The target was a peroxiredoxin from an unclassified Sulfurihydrogenibium, with this sequence: MAKAIQNFELLNTEDKLVSLNDSLGQGKPIFIYIYPTDEKFKCNRSECPFKENLEKIQKEGVIVIGISQDTVEEHREFKHKYNINFELLSDPTLGTVKGLGAYEKVFVNGIEKEKVIRKGILVDDKGHIIKEWEPLKIEEETEDVIKVIRSLKSH

The starting binder was this nanobody, numbered sequentially rather than by an antibody scheme: QVQLVESGGGLVQAGGSLRLSCAASGYTYSISLMGWFRQAPGKEREGVAAMNNRNGGALYADSVKGRFTISRDKGKNTVYLQMDSLKPEDTATYYCAADDLRFDSDEFDHWGQGTQVTVSS

Computed backbone of the complex, before any changes:
Amino acid sequence: MAKAIQNFELLNTEDKLVSLNDSLGQGKPIFIYIYPTDEKFKCNRSECPFKENLEKIQKEGVIVIGISQDTVEEHREFKHKYNINFELLSDPTLGTVKGLGAYEKVFVNGIEKEKVIRKGILVDDKGHIIKEWEPLKIEEETEDVIKVIRSLKSH
Amino acid sequence: QVQLVESGGGLVQAGGSLRLSCAASGYTYSISLMGWFRQAPGKEREGVAAMNNRNGGALYADSVKGRFTISRDKGKNTVYLQMDSLKPEDTATYYCAADDLRFDSDEFDHWGQGTQVTVSS
Repeated sequence: MAKAIQNFELLNTEDKLVSLNDSLGQGKPIFIYIYPTDEKFKCNRSECPFKENLEKIQKEGVIVIGISQDTVEEHREFKHKYNINFELLSDPTLGTVKGLGAYEKVFVNGIEKEKVIRKGILVDDKGHIIKEWEPLKIEEETEDVIKVIRSLKSH
Repeated sequence: QVQLVESGGGLVQAGGSLRLSCAASGYTYSISLMGWFRQAPGKEREGVAAMNNRNGGALYADSVKGRFTISRDKGKNTVYLQMDSLKPEDTATYYCAADDLRFDSDEFDHWGQGTQVTVSS
């Protein structure tokens, strides 16, 4: 229960370093979503399950942070095109993704490769992990995340 | 649309050497893993070597360790396979492959057309 999340520091869409610690202490939980790439979701202006489902979570009164291997420029284009209202952080080396446990090793004809696991992490405003979801297909699965967030507000 | 172009294949006598090249184009980002696979007629495709383009780490199949060396041009999506002490059993079509982690998949994302290596005794 008192497990602290590993801190990270990554560039956002404005080329500014954002750390987890910068988001702490604001009286709100933080929901971190880790995914392979923006392109995975095949968004258009009418339908963007990535945006829609993460905004549902955000509307429950949490800070939402997305982390993927996309470059800052790729995130900026995606955020602007779909009017995304939460942080997208760039991890092109996969250092943070791996440090948060969102990867596995797979083998292709005897050659090892890395595969990014879609993962959700909910933390309190002090950086303690409340719950992790692995895997989490955000385009299909938001109900349990919202239920857990709402249970925090019943105090 | 990422394209991989292999070059450097050919006919060589046993004990000889060849150097394969693979250049990737049609991308706006660095490809994280590039490698070589081979397939002889009637056999399953097998991995030969791979290069992590972010840290320069290399992996090799046991059958080629000490004889083959994978390398890269730093800052480019280009890899090379230096093949020394070639044996007839190295005869195969050699494919370049690349994985950019853009898909949640158990396969490499991109594959070349292949280049033939034939080692005569």

Nothing was measured in a lab: the structures were computed, and each effect was judged by how a prediction model rated the interface.

The first step swapped the binder's arginine 102 to histidine, in the CDR3 loop, and scored about level with the starting design. Arginine had rested against the target's Thr37 and formed salt bridges with its Asp70 and Glu74. Histidine stayed against Thr37 but traded the bridges for packing and a hydrogen bond with target Glu39, apparently an even exchange. The starting design remained the parent, the best design so far.

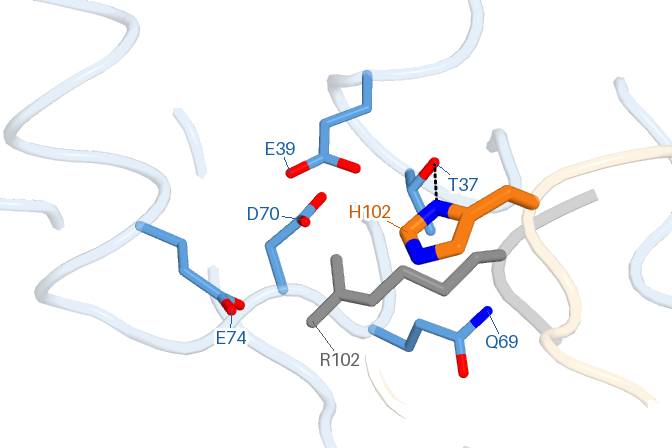
Arginine 102 to histidine near target Thr37, Glu39, Asp70 and Glu74, with the old side chain gray, the new one orange and target residues blue. In every panel, a dashed line is a polar contact in that particular model; the discussion ignores those that don't recur across predictions.

Swapping phenylalanine 108 to serine, also in CDR3, scored far below the parent. The ring had lain against the target's Val108, Ile111 and Lys113, and without it the model could not place the binder reliably. A small polar side chain probably could not cover that largely hydrophobic patch.

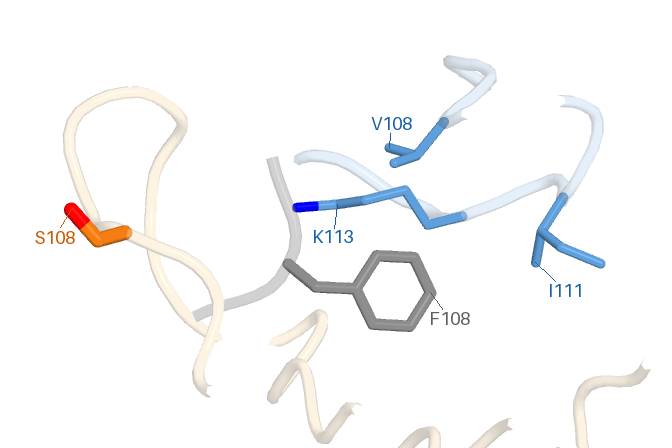
Phenylalanine 108 to serine, overlaid on the parent's pose beside target Val108, Ile111 and Lys113.

The next step combined arginine 102 to serine with phenylalanine 108 to methionine, and predicted affinity increased. Ser102 gave up arginine's contacts and made a backbone hydrogen bond to target Lys40, while Met108 kept only the ring's contact with target Val108. Elsewhere, binder Tyr29 settled against target Glu39, and the backbone of binder Leu101 lost its hydrogen bond to target Gln69. Neither swap could be credited alone, and both passed into the new parent.

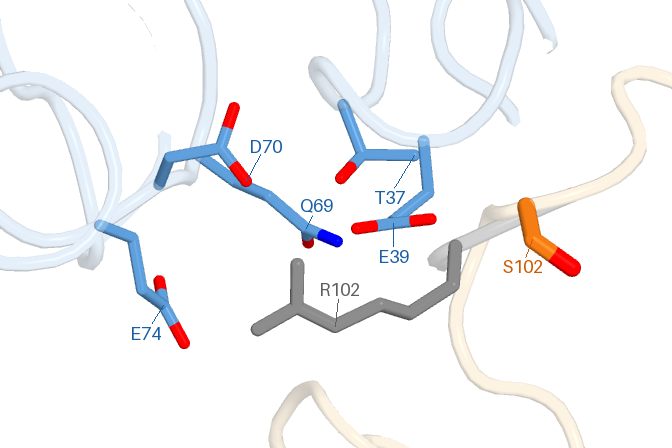
Arginine 102 to serine, with target Thr37, Glu39, Gln69, Asp70 and Glu74.

In CDR2, arginine 54 to lysine underperformed the parent in silico. Arginine had hydrogen-bonded to the target's Gln69 and Pro92 backbone, leaned on its Leu94 and formed a salt bridge with its Glu114. Lysine paired with target Asp70 and Glu74 instead. Positive charge alone seemed insufficient, perhaps because lysine lacks arginine's broad, flat hydrogen-bonding tip. Arg54 stayed.

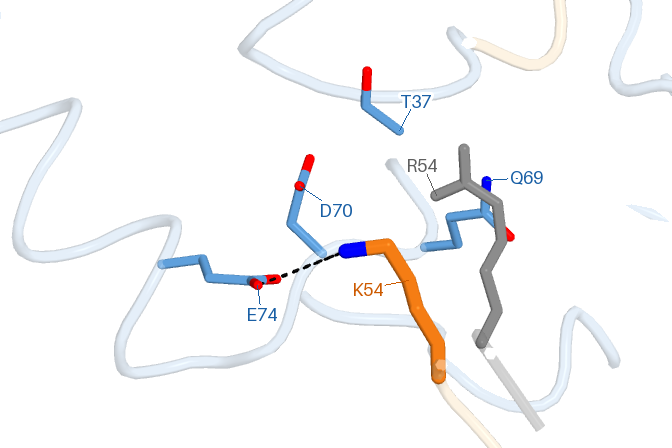
Arginine 54 to lysine, with the parent overlaid on the new pose near target Thr37, Gln69, Asp70 and Glu74.

A variant carrying serine 102 to tyrosine and phenylalanine 103 to tyrosine was expected to be a weaker binder than the parent. Tyr102 lay against target Lys40 but lacked serine's backbone hydrogen bond to it. Binder position 103 stayed peripheral, grazing target Gln69 instead of Lys40. The lost bond may have mattered, but the effects could not be separated, and both swaps were dropped.

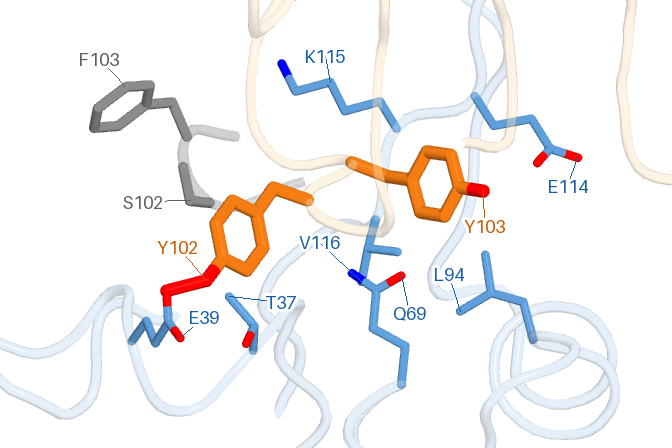
Serine 102 to tyrosine and phenylalanine 103 to tyrosine, among target residues including Thr37, Glu39 and Gln69.

Pairing serine 102 to glutamine with aspartate 109 to tyrosine, both in CDR3, sharply decreased predicted affinity. In the parent, the Ser102 backbone had bonded to target Lys40, while Asp109 had only brushed target Lys113. The variant gave no dependable binding arrangement, so its contacts could not show which swap did the damage.

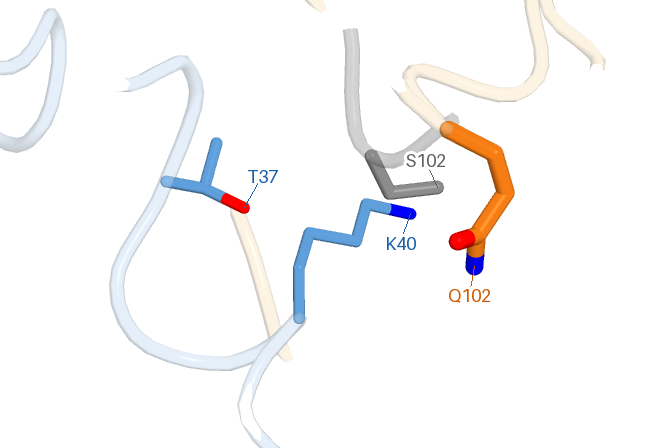
Serine 102 to glutamine, with target Thr37 and Lys40.

Tyrosine 29 to serine, in CDR1, scored above the parent. Tyrosine had pressed against target Glu39, whereas serine only skimmed Glu39 and Glu74. New packing appeared elsewhere: binder Leu59 met target Glu112, binder Ser102 met target Glu39, and binder Asp106 met target Val106. Removing the bulky ring may have let the loops seat more closely. Ser29 was carried forward.

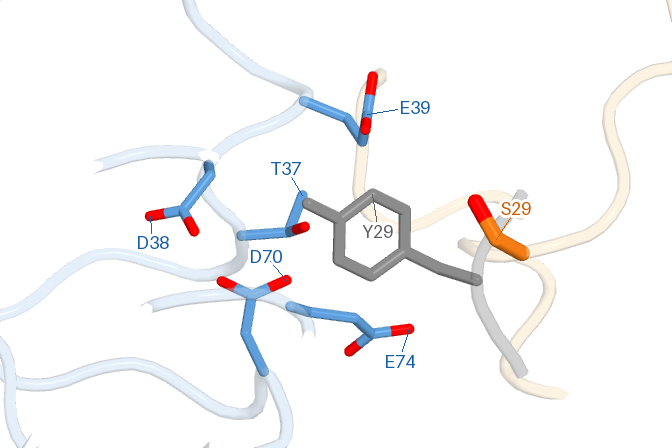
Tyrosine 29 to serine, near target Thr37, Asp38, Glu39, Asp70 and Glu74.

Predicted affinity was essentially unchanged by glutamate 107 to glutamine in CDR3. Both residues hydrogen-bonded to target Lys113 through their backbone, which probably explains why the side chain's charge mattered little. Binder Ser102 lost its packing against target Glu39 at no evident net cost. The parent kept Glu107.

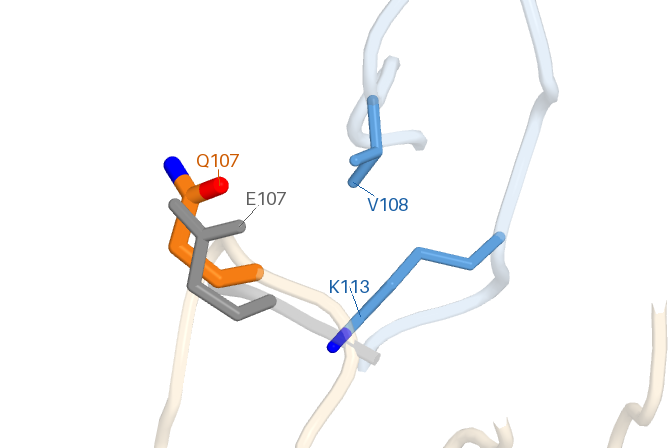
Glutamate 107 to glutamine, beside target Val108 and Lys113.

With arginine 54 to glycine, the design scored below the parent. Arg54 had by then made only glancing contact with target Gln69 and Pro92. Glycine had no consistent partner, and binder Ser102 no longer rested on target Glu39. That same loss had been tolerated in the previous step, so the contacts explained little, though glycine may have loosened CDR2.

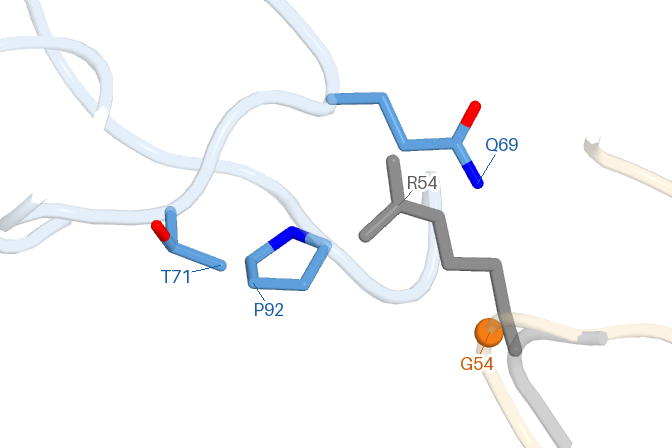
Arginine 54 to glycine, near target Gln69, Thr71 and Pro92.

Serine 102 to arginine restored the starting residue and outperformed the parent in silico. Rather than resuming its original salt bridges, arginine kept serine's packing against target Glu39 and the backbone hydrogen bond to target Lys40. Binder Ser29 also gained a hydrogen bond to Glu39. A long, positive side chain plausibly suited this acidic neighbor, and its changed contacts showed how a residue's role can depend on the rest of the binder. This variant became the parent.

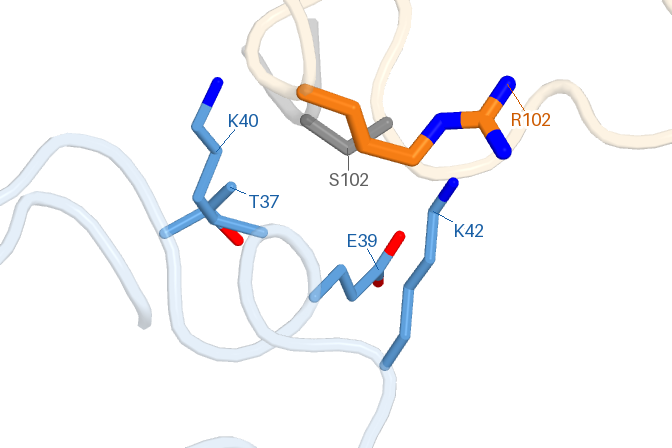
Serine 102 to arginine, with target Thr37, Glu39, Lys40 and Lys42.

Aspartate 104 to glutamine, in CDR3, decreased predicted affinity. Aspartate had formed salt bridges with the target's Lys40 and Arg118. Glutamine instead lay against the target's Pro36 and Arg118 and hydrogen-bonded to its Val116 backbone, while binder Asp106 came away from target Val106. Neutral contacts apparently could not replace charge pairing at this basic site.

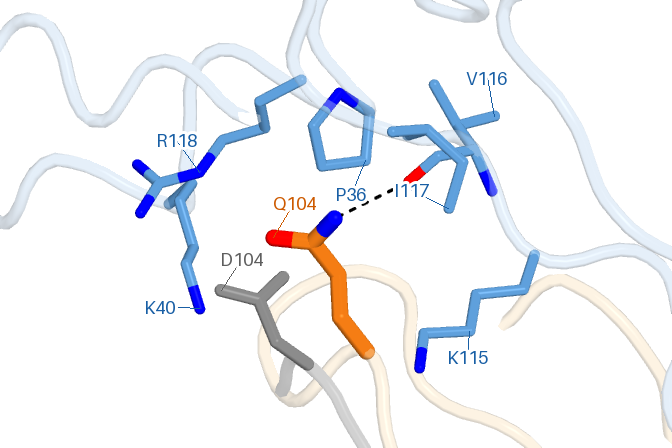
Aspartate 104 to glutamine, among target residues including Pro36, Lys40, Val116 and Arg118.

After arginine 102 to tryptophan, the design was expected to be a much weaker binder. The backbone bond to target Lys40 survived, but the side chain left target Glu39 to lie against Lys40 and Lys42, and binder Leu101 lost its packing with target Gln69. Since histidine had been tolerated earlier, the large ring's disturbance of the loop seemed a likelier cause than lost charge alone.

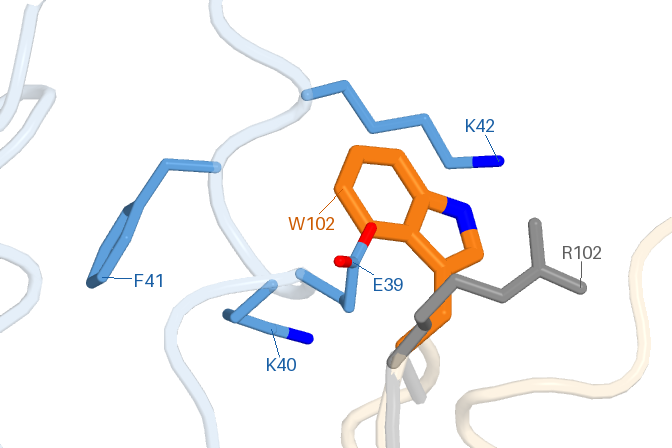
Arginine 102 to tryptophan, beside target Glu39, Lys40, Phe41 and Lys42.

Methionine 108 to glycine scored far below the parent. Methionine's contact with target Val108 vanished, as did binder Leu59's packing against target Glu112 and binder Ser105's backbone bond to target Lys113. Binder Asp106 moved away from the like-charged target Glu104, but any relief was outweighed. The spread of losses suggested that the side chain at 108 helped seat the binder along this whole stretch.

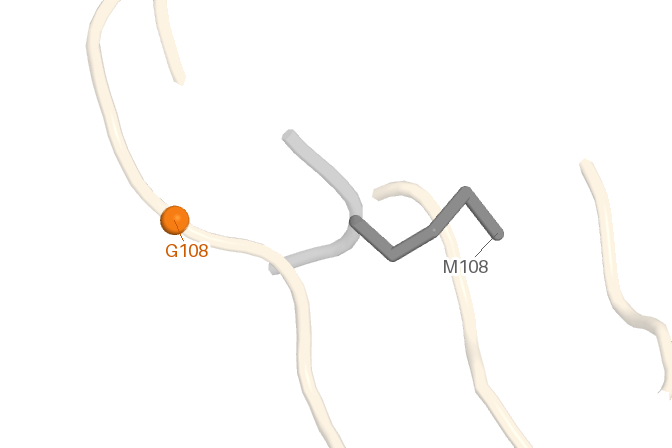
Methionine 108 to glycine, with the parent overlaid on the new pose.

Predicted affinity decreased steeply with aspartate 104 to lysine. The salt bridges to target Lys40 and Arg118 gave way to faint contacts with the target's Lys40, Lys115 and Pro135. Binder Ser29 also lost its bond to target Glu39, and binder Asp106 its packing with target Val106. Reversing the charge cost more than neutralizing it had, consistent with repulsion from the basic site.

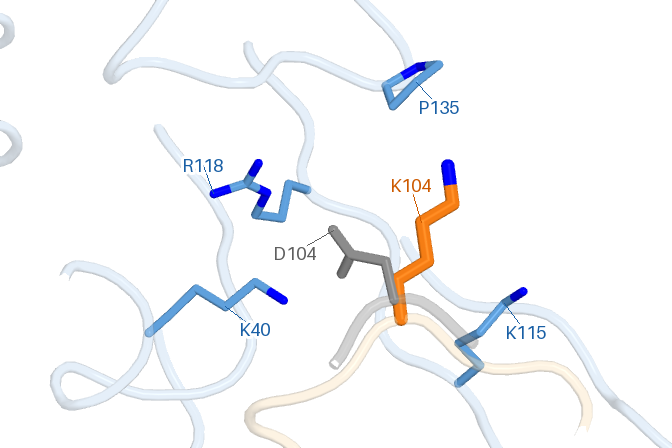
Aspartate 104 to lysine, near target Lys40, Lys115, Arg118 and Pro135.

Swapping methionine 108 to isoleucine underperformed the parent by a wide margin in silico. Isoleucine still touched target Val108, and binder Ala50 gained packing against target Ile111, so the contacts did not explain the result. Possibly a side chain branching right beside the backbone fitted poorly where methionine and phenylalanine had been accommodated.

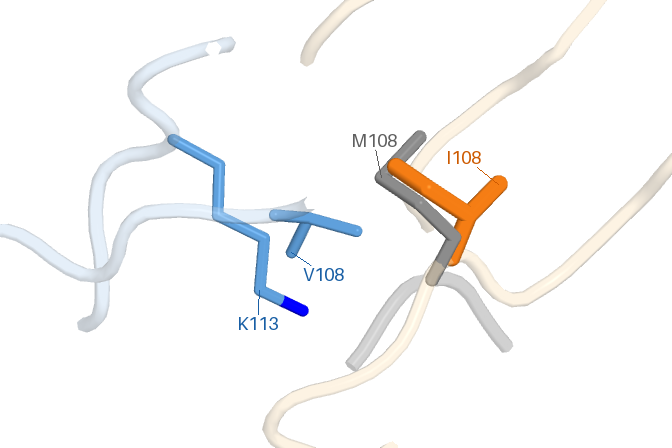
Methionine 108 to isoleucine, beside target Val108 and Lys113.

Together, tyrosine 27 to asparagine in CDR1 and aspartate 99 to arginine in CDR3 scored far below the parent. Tyr27 had rested against target Glu39 and hydrogen-bonded to it, while Asp99 had lain against target Lys113 in a salt bridge. No trustworthy complex emerged for the variant. Arginine facing lysine was a plausible source of repulsion, but this step did not isolate it.

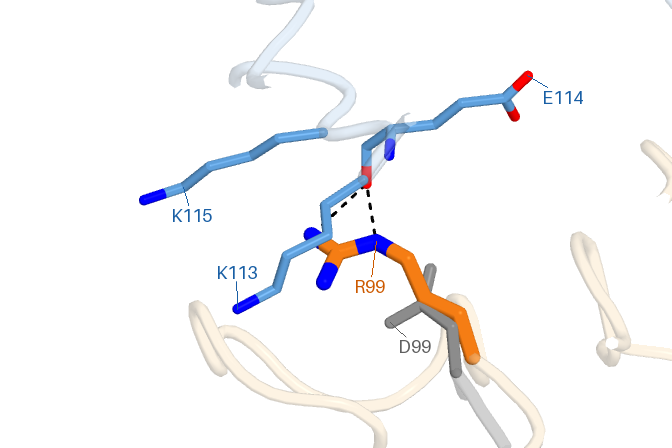
Aspartate 99 to arginine, with target Lys113, Glu114 and Lys115.

Arginine 54 to threonine gave what was expected to be a far weaker binder. Threonine settled against target Thr93, replacing arginine's light touch on target Gln69 and Pro92. Meanwhile, binder Tyr27 and Ser29 lost their hydrogen bonds to target Glu39, and binder Leu101 parted from target Thr37. The local gain may have come with a shift that pulled the other loops out of place.

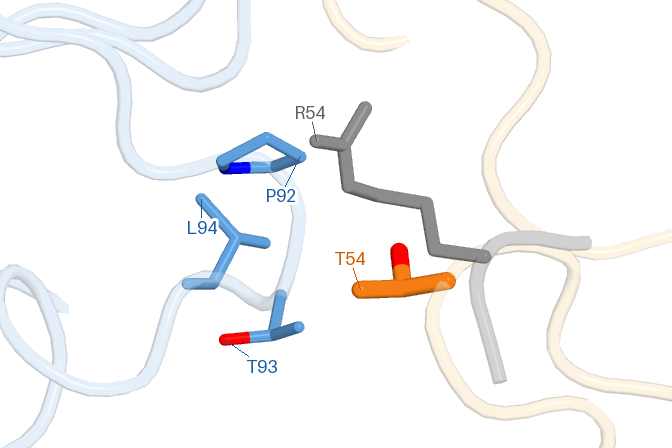
Arginine 54 to threonine, with the parent overlaid on the new pose near target Pro92, Thr93 and Leu94.

Tyrosine 27 to arginine greatly decreased predicted affinity. Arginine formed a salt bridge with target Glu39 in place of tyrosine's hydrogen bond and packing. Despite the matching charge, a flexible side chain was apparently a poor substitute for a rigid ring that offered both a surface and a hydrogen-bonding group. The parent kept Tyr27.

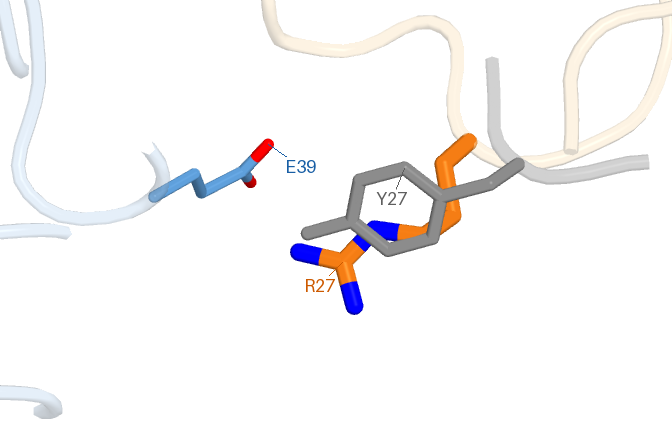
Tyrosine 27 to arginine, beside target Glu39.

The best design was therefore the parent established when arginine returned to position 102. It scored far above the start and had a confidently predicted interface, although its only net swaps were tyrosine 29 to serine and phenylalanine 108 to methionine.

Its sequence was: QVQLVESGGGLVQAGGSLRLSCAASGYTSSISLMGWFRQAPGKEREGVAAMNNRNGGALYADSVKGRFTISRDKGKNTVYLQMDSLKPEDTATYYCAADDLRFDSDEMDHWGQGTQVTVSS

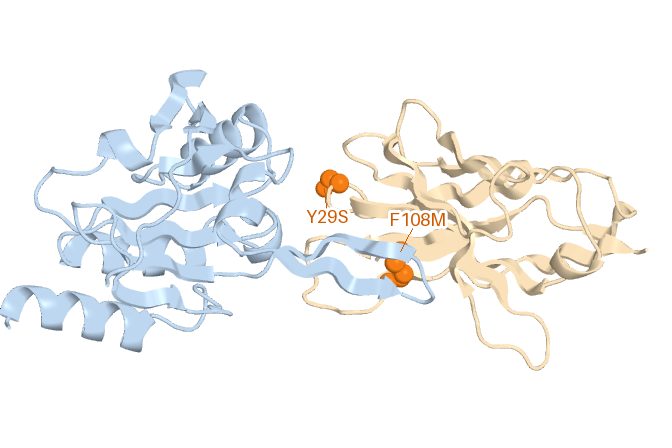
The whole final complex, with the target pale blue, the binder pale orange and side chains that differ from the start as orange spheres.

Overall, the predictions favored a binder that held the target's stretch from Val106 to Lys115 with both framework and loops. In the framework, Phe37 covered target Val108, Asn109 and Ile111, while Arg45 and the Gly47 backbone hydrogen-bonded to Asn109. Target Lys113 was held by the binder's Leu33, Asp99 and the backbones of Ser105 and Glu107. Of these binder residues, only Glu107 was swapped alone, and its charge appeared dispensable. Binder position 108 did best with a sizeable hydrophobic side chain, methionine in the best design, and fared badly with serine, glycine or isoleucine.

Around the target's Glu39 and Lys40, the predictions favored a binder with tyrosine at 27, a small polar serine at 29, arginine at 102 with its backbone bonded to Lys40, and a negative charge at 104 to pair with target Lys40 and Arg118. Arginine at binder position 54 outscored every replacement tried, despite its sparse final contacts. The predictions argued against tryptophan at 102, a neutral or positive residue at 104, and giving up Tyr27 or Arg54 merely to gain a new salt bridge.